# Fitting an antibody to the strands and loops of YqfC

The antibody Fv in this study covered a patch of β-strands and adjoining loops on sporulation protein YqfC from an Oscillospiraceae bacterium, a surface where charged side chains lie among hydrophobic ones. All structures and outcomes were computed, with each sequence change judged by a prediction of the interface rather than by experiment.

Target sequence: MKKRMGKRAVSARKSKKEQLSGLLDIPLDMVADVPHITMNDNRELSIENYKSIEVYEPVRICLRCKTYCIVITGNRLEINAITDEEILIHGDINSLSFL

Starting design: VH: EVQLAESGGGLVQPGGSLRLSCAASGFTLRNSDMHWVRQVTGNGLEWVSTIYNKGDIDYSDSVKGRFTVSRENAKNALFLQINGLRAGDTAVYYCARVEVLRPGRSELWGRGTLVTVSS VL: DIQMTQSPSSLSASLGDRVTITCRASQTVYDFLNWYQQKPGKAPKLLIYGVTTLEIGVPSRFSGSGSGTDFTLTISSLQPEDFATYYCQQTDLSGLITFGQGTRLEIK

The predicted pose of the binder on its target:
Amino acid sequence: MKKRMGKRAVSARKSKKEQLSGLLDIPLDMVADVPHITMNDNRELSIENYKSIEVYEPVRICLRCKTYCIVITGNRLEINAITDEEILIHGDINSLSFL
Amino acid sequence: EVQLAESGGGLVQPGGSLRLSCAASGFTLRNSDMHWVRQVTGNGLEWVSTIYNKGDIDYSDSVKGRFTVSRENAKNALFLQINGLRAGDTAVYYCARVEVLRPGRSELWGRGTLVTVSS
Amino acid sequence: DIQMTQSPSSLSASLGDRVTITCRASQTVYDFLNWYQQKPGKAPKLLIYGVTTLEIGVPSRFSGSGSGTDFTLTISSLQPEDFATYYCQQTDLSGLITFGQGTRLEIK
Repeated sequence: MKKRMGKRAVSARKSKKEQLSGLLDIPLDMVADVPHITMNDNRELSIENYKSIEVYEPVRICLRCKTYCIVITGNRLEINAITDEEILIHGDINSLSFL
Repeated sequence: EVQLAESGGGLVQPGGSLRLSCAASGFTLRNSDMHWVRQVTGNGLEWVSTIYNKGDIDYSDSVKGRFTVSRENAKNALFLQINGLRAGDTAVYYCARVEVLRPGRSELWGRGTLVTVSS
Repeated sequence: DIQMTQSPSSLSASLGDRVTITCRASQTVYDFLNWYQQKPGKAPKLLIYGVTTLEIGVPSRFSGSGSGTDFTLTISSLQPEDFATYYCQQTDLSGLITFGQGTRLEIK
């Protein structure tokens, strides 16, 4: 089950864990289907590797993932895009919880 | 307007097979999570399988290895191949859609198709 | 596997009554708990999802509550169209779905 860092790793090994751009050079979600979350301000949220949307309300979105749920609370929450791998959420995001 | 219609049920002998169909009209199946749920007469609901919007499939333990779900986007239809049928598989089989692109959990259910396994 | 046990299995109530149906899980479940109504000869109809959220078009006399292992569906003032069987339903993290055994509500 050991993931290998491929030859596509960015040359700066020291920042591999903290650089999201380094993760883009590794085409696998190298942590075996864990969610990959990117947030722009408190207004835009992108989540990869979720399993399903279980709750979708303007004040609460709940995603089911492999080992936990992601609960997003806020106002005027909207799913703006869904692709095969990614969900894009916009709105006034108040909290992100892992249950 | 927006409808699901199951078909393919009928009387079958133990060990036999049927192919159930769930035809969608008024919406595109590939944008939805789809479920098969069955109900034995006089009894409660039992989940059978889920095919997710993304294409992944889950099965209940009671049908794993015997039932196969498929989605044919060109036909806008969901299928359930049911093999190795037993008396315990006698039930009304429903397909159901869960909409994932609209706020709220919108569910649409078909009217069901009856599968009877003769003893 | 999680088992869902509903109480009572059946009940009779008069128009206007407050009716409470409970659902108990064999272990703690997430807030992926739903309630369905089913009338004879018809497919189930979603009433409440996510423990508390009413589906569009469901009258406000219906409400859901609970957490952990104990969940409740309440009808605040019973109407003639509420005669039905009610099911709770949960989804676990692996995607396995379990329904309660049902509660038959008869109007008397």

Residues are numbered sequentially along each chain. Each candidate was built from the running best and compared with it.

## 1. Heavy-chain Tyr52Ser and light-chain Leu93Met

Heavy-chain Tyr52 rested on the target's Ser52 and hydrogen-bonded to Arg64. Light-chain Leu93 lay against the target's Arg64, Thr67 and Tyr68, with a backbone hydrogen bond to Arg64. Predicted affinity was far lower with these replacements. No reliable pose emerged, leaving the responsible change unknown.

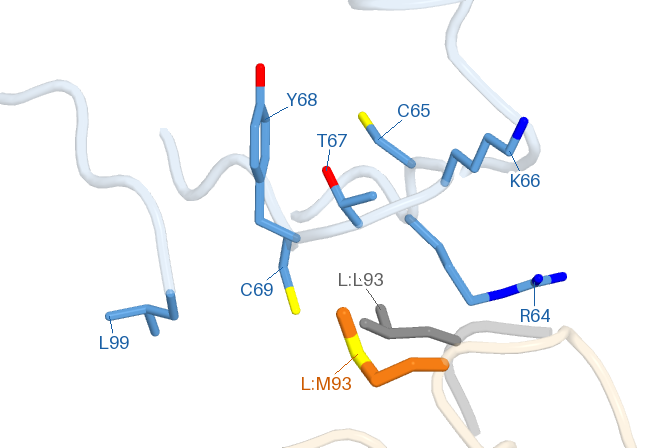
Light-chain Leu93Met, overlaid on the earlier pose near target Arg64, Thr67 and Tyr68, with the old side chain gray, the new one orange and target residues blue. These views use one predicted model apiece and draw its polar contacts as dashes; only those that persist from model to model count as bonds in the text.

## 2. Light-chain Tyr49Asp

This framework tyrosine only grazed the target's Glu54, Tyr56 and Glu57. The replacement was predicted to be neutral and was not kept. Asp49 made no lasting contact, while gains and losses elsewhere apparently balanced, suggesting that the ring contributed little.

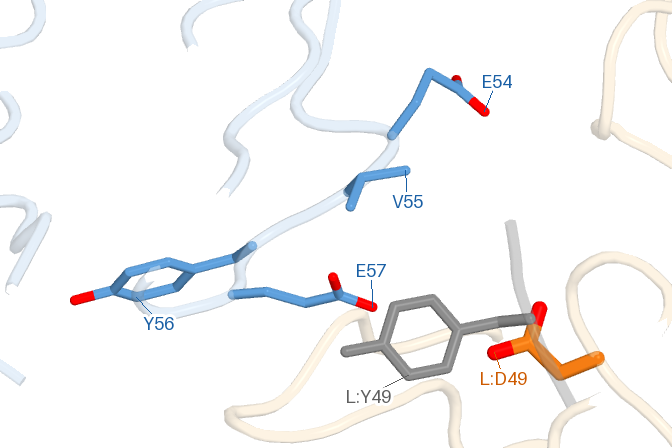
Light-chain Tyr49Asp beside target Glu54, Tyr56 and Glu57.

## 3. Light-chain Gly50Arg

Gly50, in CDR-L2, scarcely reached the target's Val55 and Arg60. The candidate scored far above the starting design and became the running best. Arg50 lay against target Val55 and Glu57 and formed a salt bridge with Glu57, which lost its hydrogen bond to light-chain Thr53. Filling empty space with a complementary charge probably outweighed repulsion from the target's nearby Arg60.

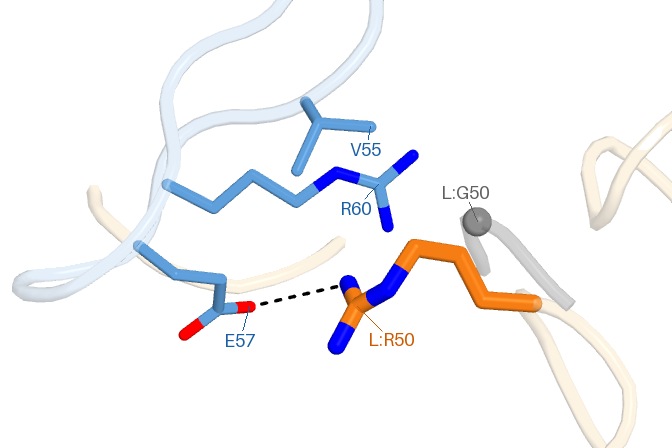
Light-chain Gly50Arg with target Val55, Glu57 and Arg60.

## 4. Heavy-chain Val98Thr

Val98, in CDR-H3, had no persistent contact with the target. Predicted affinity was higher with threonine, which was carried forward. Thr98 made no lasting contact either, but heavy-chain Leu101 moved from the target's Ile82 to Tyr56, and heavy-chain Pro103 gained Ile53 and Glu54. Although heavy-chain Gly104 lost its backbone hydrogen bond to target Tyr56, the similarly sized, more polar residue may have helped the loop settle.

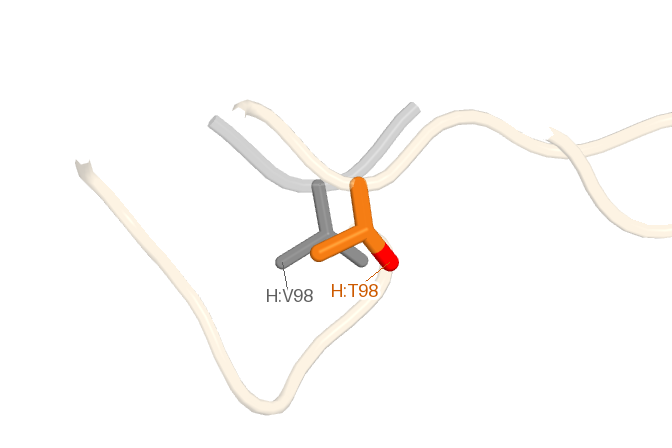
Heavy-chain Val98Thr, with no target residue close enough to be drawn.

## 5. Heavy-chain Gly104Tyr and light-chain Tyr30Leu

Heavy-chain Gly104 brushed the target's Glu54, and light-chain Tyr30 leaned on its Leu99. Together, the replacements were predicted to be strongly deleterious. The complex could not be modelled with confidence, so crowding in CDR-H3 and loss of the aromatic ring both remained possible causes.

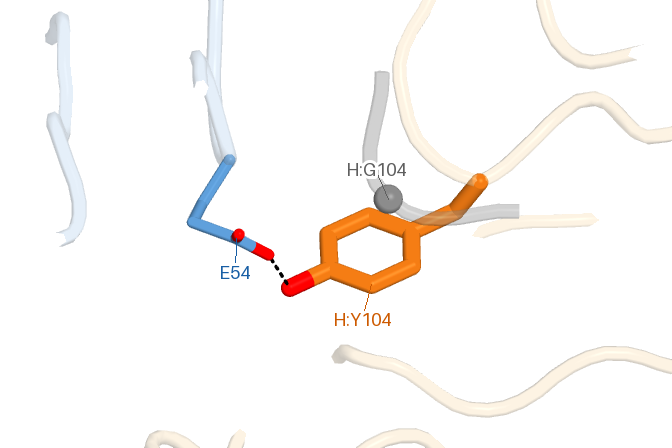
Heavy-chain Gly104Tyr near target Glu54.

## 6. Heavy-chain Pro103Glu

Pro103 sat along the target strand from Ile53 to Tyr56. With glutamate there, the design scored far below the running best. Glu103 retained only the contact with target Glu54. The loop probably missed proline's rigid, nonpolar ring, and an added negative charge would suit this acidic stretch poorly.

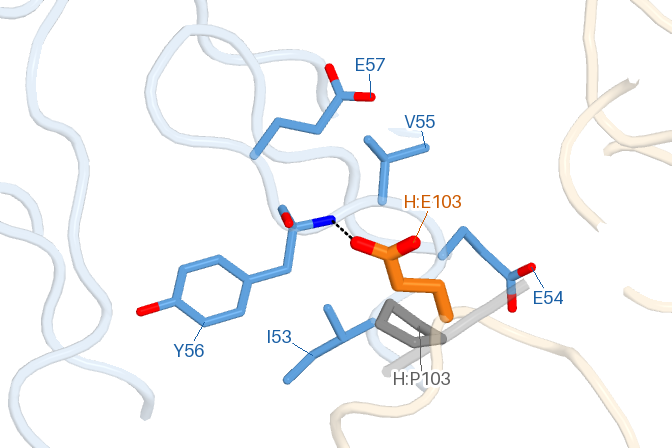
Heavy-chain Pro103Glu along the target strand from Ile53 to Glu57.

## 7. Light-chain Tyr30Trp and Asp31Gly

Tyr30 touched the target's Leu99, while Asp31 formed a salt bridge with its Arg60. This pair left predicted affinity much lower. Trp30 still reached Leu99, but the salt bridge vanished and light-chain Arg50 no longer lay against target Glu57. Losing the charge pair was a plausible cause, though the larger ring could also have contributed.

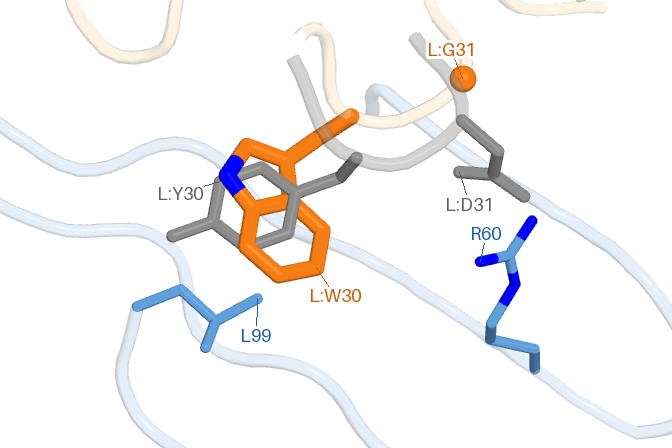
Light-chain Tyr30Trp and Asp31Gly with target Arg60 and Leu99.

## 8. Heavy-chain Leu101Ile

Leu101 nestled against the target's Tyr56. Its isomer was predicted to be highly deleterious. Ile101 only skimmed Tyr56, and heavy-chain Pro103 lost target Ile53, Glu54 and Val55, even as neighboring loop residues gained contacts. Branching closer to the backbone may have reshaped CDR-H3.

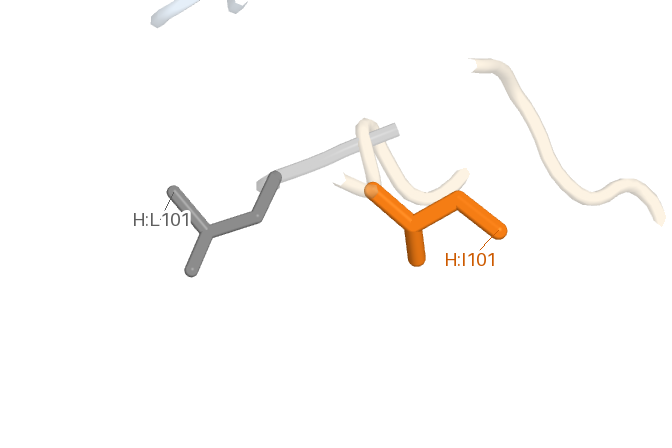
Heavy-chain Leu101Ile, with the old binder overlaid on the new pose and no target residue near enough to be drawn.

## 9. Light-chain Tyr30Asp

Tyr30, which met the target's Leu99, was here replaced on its own. The candidate scored well below the running best, by a large margin. Asp30 held no stable contact, and light-chain Arg50 again stopped resting against target Glu57. A short, charged side chain probably could not cover the leucine as tyrosine did.

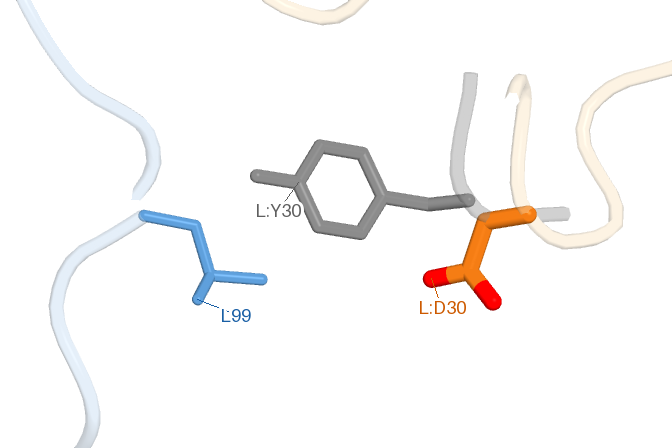
Light-chain Tyr30Asp beside target Leu99.

## 10. Heavy-chain Asp56Leu and light-chain Leu93Val

Heavy-chain Asp56 lay against the target's Lys51, and light-chain Leu93 by then touched its Cys69 and Leu99. The pair was predicted to be beneficial, and both replacements entered the running best. Leu56 stayed on Lys51. Val93 kept its contacts, added target Tyr68 and made a backbone hydrogen bond to Arg64, while heavy-chain Lys54 bonded to the backbone of target Tyr50. Leucine may suit lysine's hydrocarbon stem, and valine may fit more snugly, but neither was tested alone.

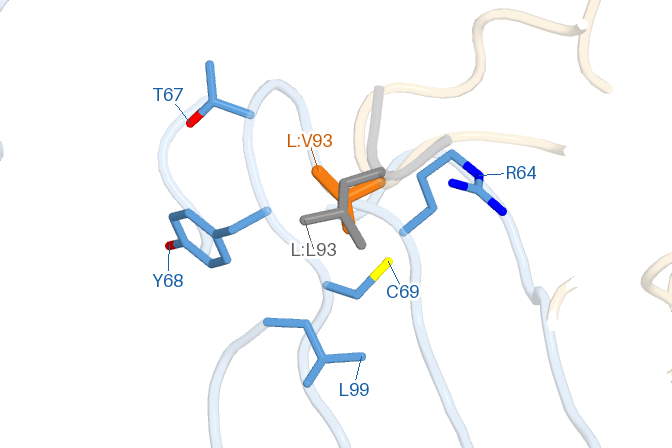
Light-chain Leu93Val among target Arg64, Tyr68, Cys69 and Leu99.

## 11. Light-chain Thr91Tyr and Gly95Tyr

Both original residues lightly touched the target's Arg64, and Thr91 also grazed Glu54. Predicted affinity was far lower with the tyrosines. Neither ring made substantial contact, while light-chain Phe32 lost target Leu99 and light-chain Val93 lost Tyr68. The added bulk may have disturbed CDR-L3 and its neighbors.

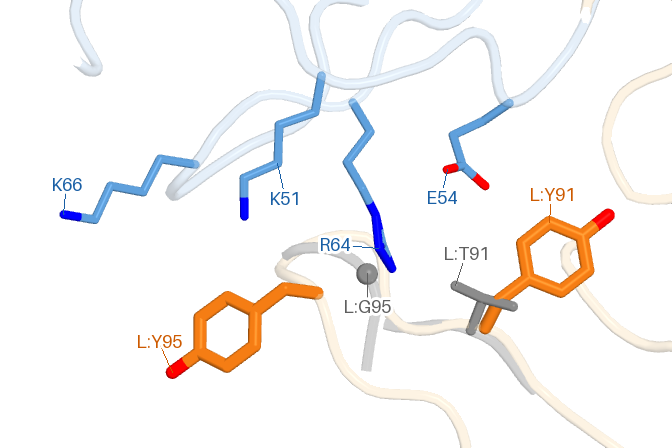
Light-chain Thr91Tyr and Gly95Tyr near target Glu54 and Arg64.

## 12. Heavy-chain Tyr52Trp and Gly104Ser

Tyr52 covered the target's Lys51 and Ser52, and Gly104 skirted its Ile53 and Glu54. This design scored far below the running best. Trp52 additionally reached target Arg64, but Ser104 had no lasting contact, heavy-chain Pro103 lost Ile53 and Glu54, and heavy-chain Lys54 changed partners. Either replacement could have unsettled the fit.

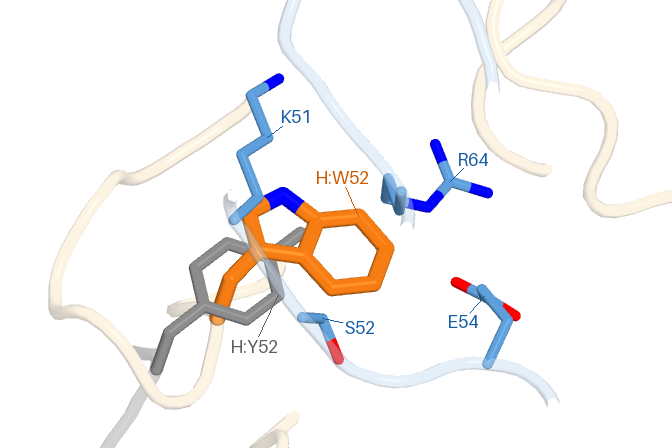
Heavy-chain Tyr52Trp with target Lys51, Ser52 and Arg64.

## 13. Light-chain Phe32Ile and Thr91His

Phe32 spanned the target's Glu54, Cys62 and Leu99, whereas Thr91 just reached Glu54 and Arg64. The combination was predicted to be severely deleterious. His91 engaged Arg64, but Ile32 merely brushed Glu54. The pose shifted, pulling heavy-chain Leu101 off target Tyr56. Loss of the broad phenyl ring or crowding by histidine might explain this.

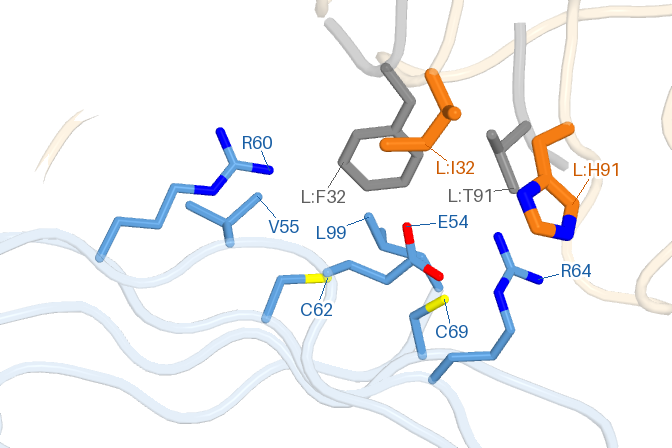
Light-chain Phe32Ile and Thr91His with target Glu54, Cys62, Arg64 and Leu99.

## 14. Heavy-chain Lys54Tyr and Gly104Asn

Lys54 lay on the target's Tyr50 and hydrogen-bonded to its backbone, while Gly104 grazed Ile53 and Glu54. Predicted affinity fell sharply, and no dependable pose was found. Every candidate that replaced Gly104 had scored far lower, hinting that the loop needed glycine's small size or flexibility, but each also carried another replacement.

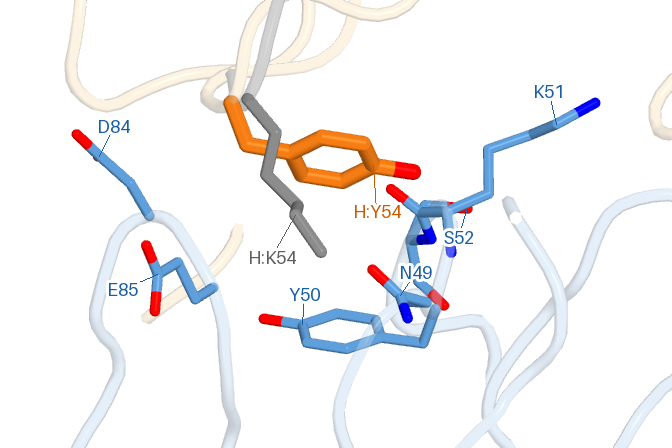
Heavy-chain Lys54Tyr, overlaid on the earlier pose near target Tyr50, Lys51 and Asp84.

## 15. Heavy-chain Lys54Arg

Here the lysine bonded to the backbone of target Tyr50 was exchanged alone, preserving its charge. The candidate scored below the running best. Arg54 kept the Tyr50 interactions and added a hydrogen bond to the backbone of target Asp84, so the contacts did not explain the decline.

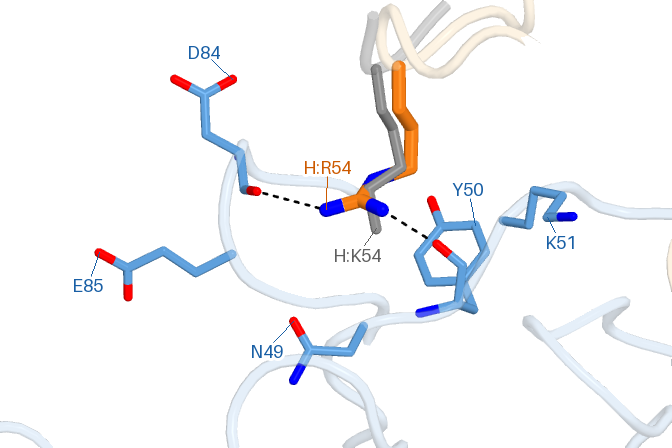
Heavy-chain Lys54Arg with target Tyr50 and Asp84.

## What this target wants from a binder

The best design overall was candidate 10, carrying heavy-chain Asp56Leu and Val98Thr with light-chain Gly50Arg and Leu93Val. It had a confidently modelled interface and far higher predicted affinity than the start.

Final design: VH: EVQLAESGGGLVQPGGSLRLSCAASGFTLRNSDMHWVRQVTGNGLEWVSTIYNKGLIDYSDSVKGRFTVSRENAKNALFLQINGLRAGDTAVYYCARTEVLRPGRSELWGRGTLVTVSS VL: DIQMTQSPSSLSASLGDRVTITCRASQTVYDFLNWYQQKPGKAPKLLIYRVTTLEIGVPSRFSGSGSGTDFTLTISSLQPEDFATYYCQQTDVSGLITFGQGTRLEIK

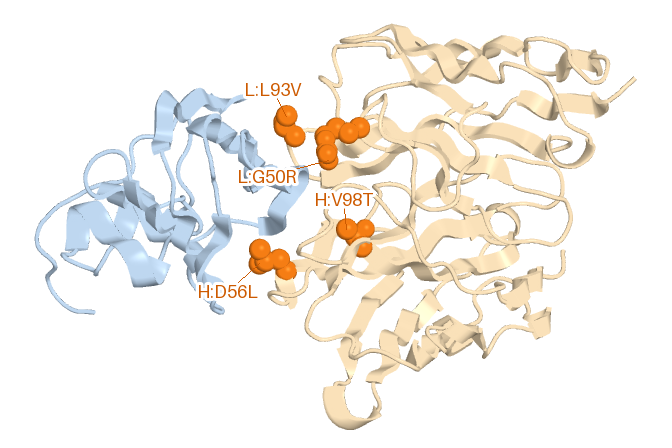
The final complex, with the target pale blue, the binder pale orange and side chains that differ from the start as orange spheres.

The predictions favored complementary charges around the patch. Light-chain Arg50, facing target Glu57, gave the clearest gain. Light-chain Asp31 paired with target Arg60, and heavy-chain Asp58 with target Lys51.

Elsewhere they favored closely fitting side chains. Heavy-chain Leu101 and Pro103 covered the target strand from Ile53 to Tyr56, apparently helped indirectly by Thr98. Aromatic light-chain Tyr30 and Phe32 and compact Val93 gathered around target Leu99. Heavy-chain Tyr52 and Leu56 lay against target Lys51, and lysine was preferred at heavy-chain 54, beside target Tyr50. The CDR-L3 backbone supplied hydrogen bonds to target Arg64 and Lys51.

The predictions argued against acidic residues at heavy-chain 103 and light-chain 30, and against even isoleucine at heavy-chain 101. Less certainly, since these changes came only in pairs, they discouraged enlarging heavy-chain Gly104 or light-chain Thr91 and Gly95, and replacing heavy-chain Tyr52 or light-chain Asp31 and Phe32.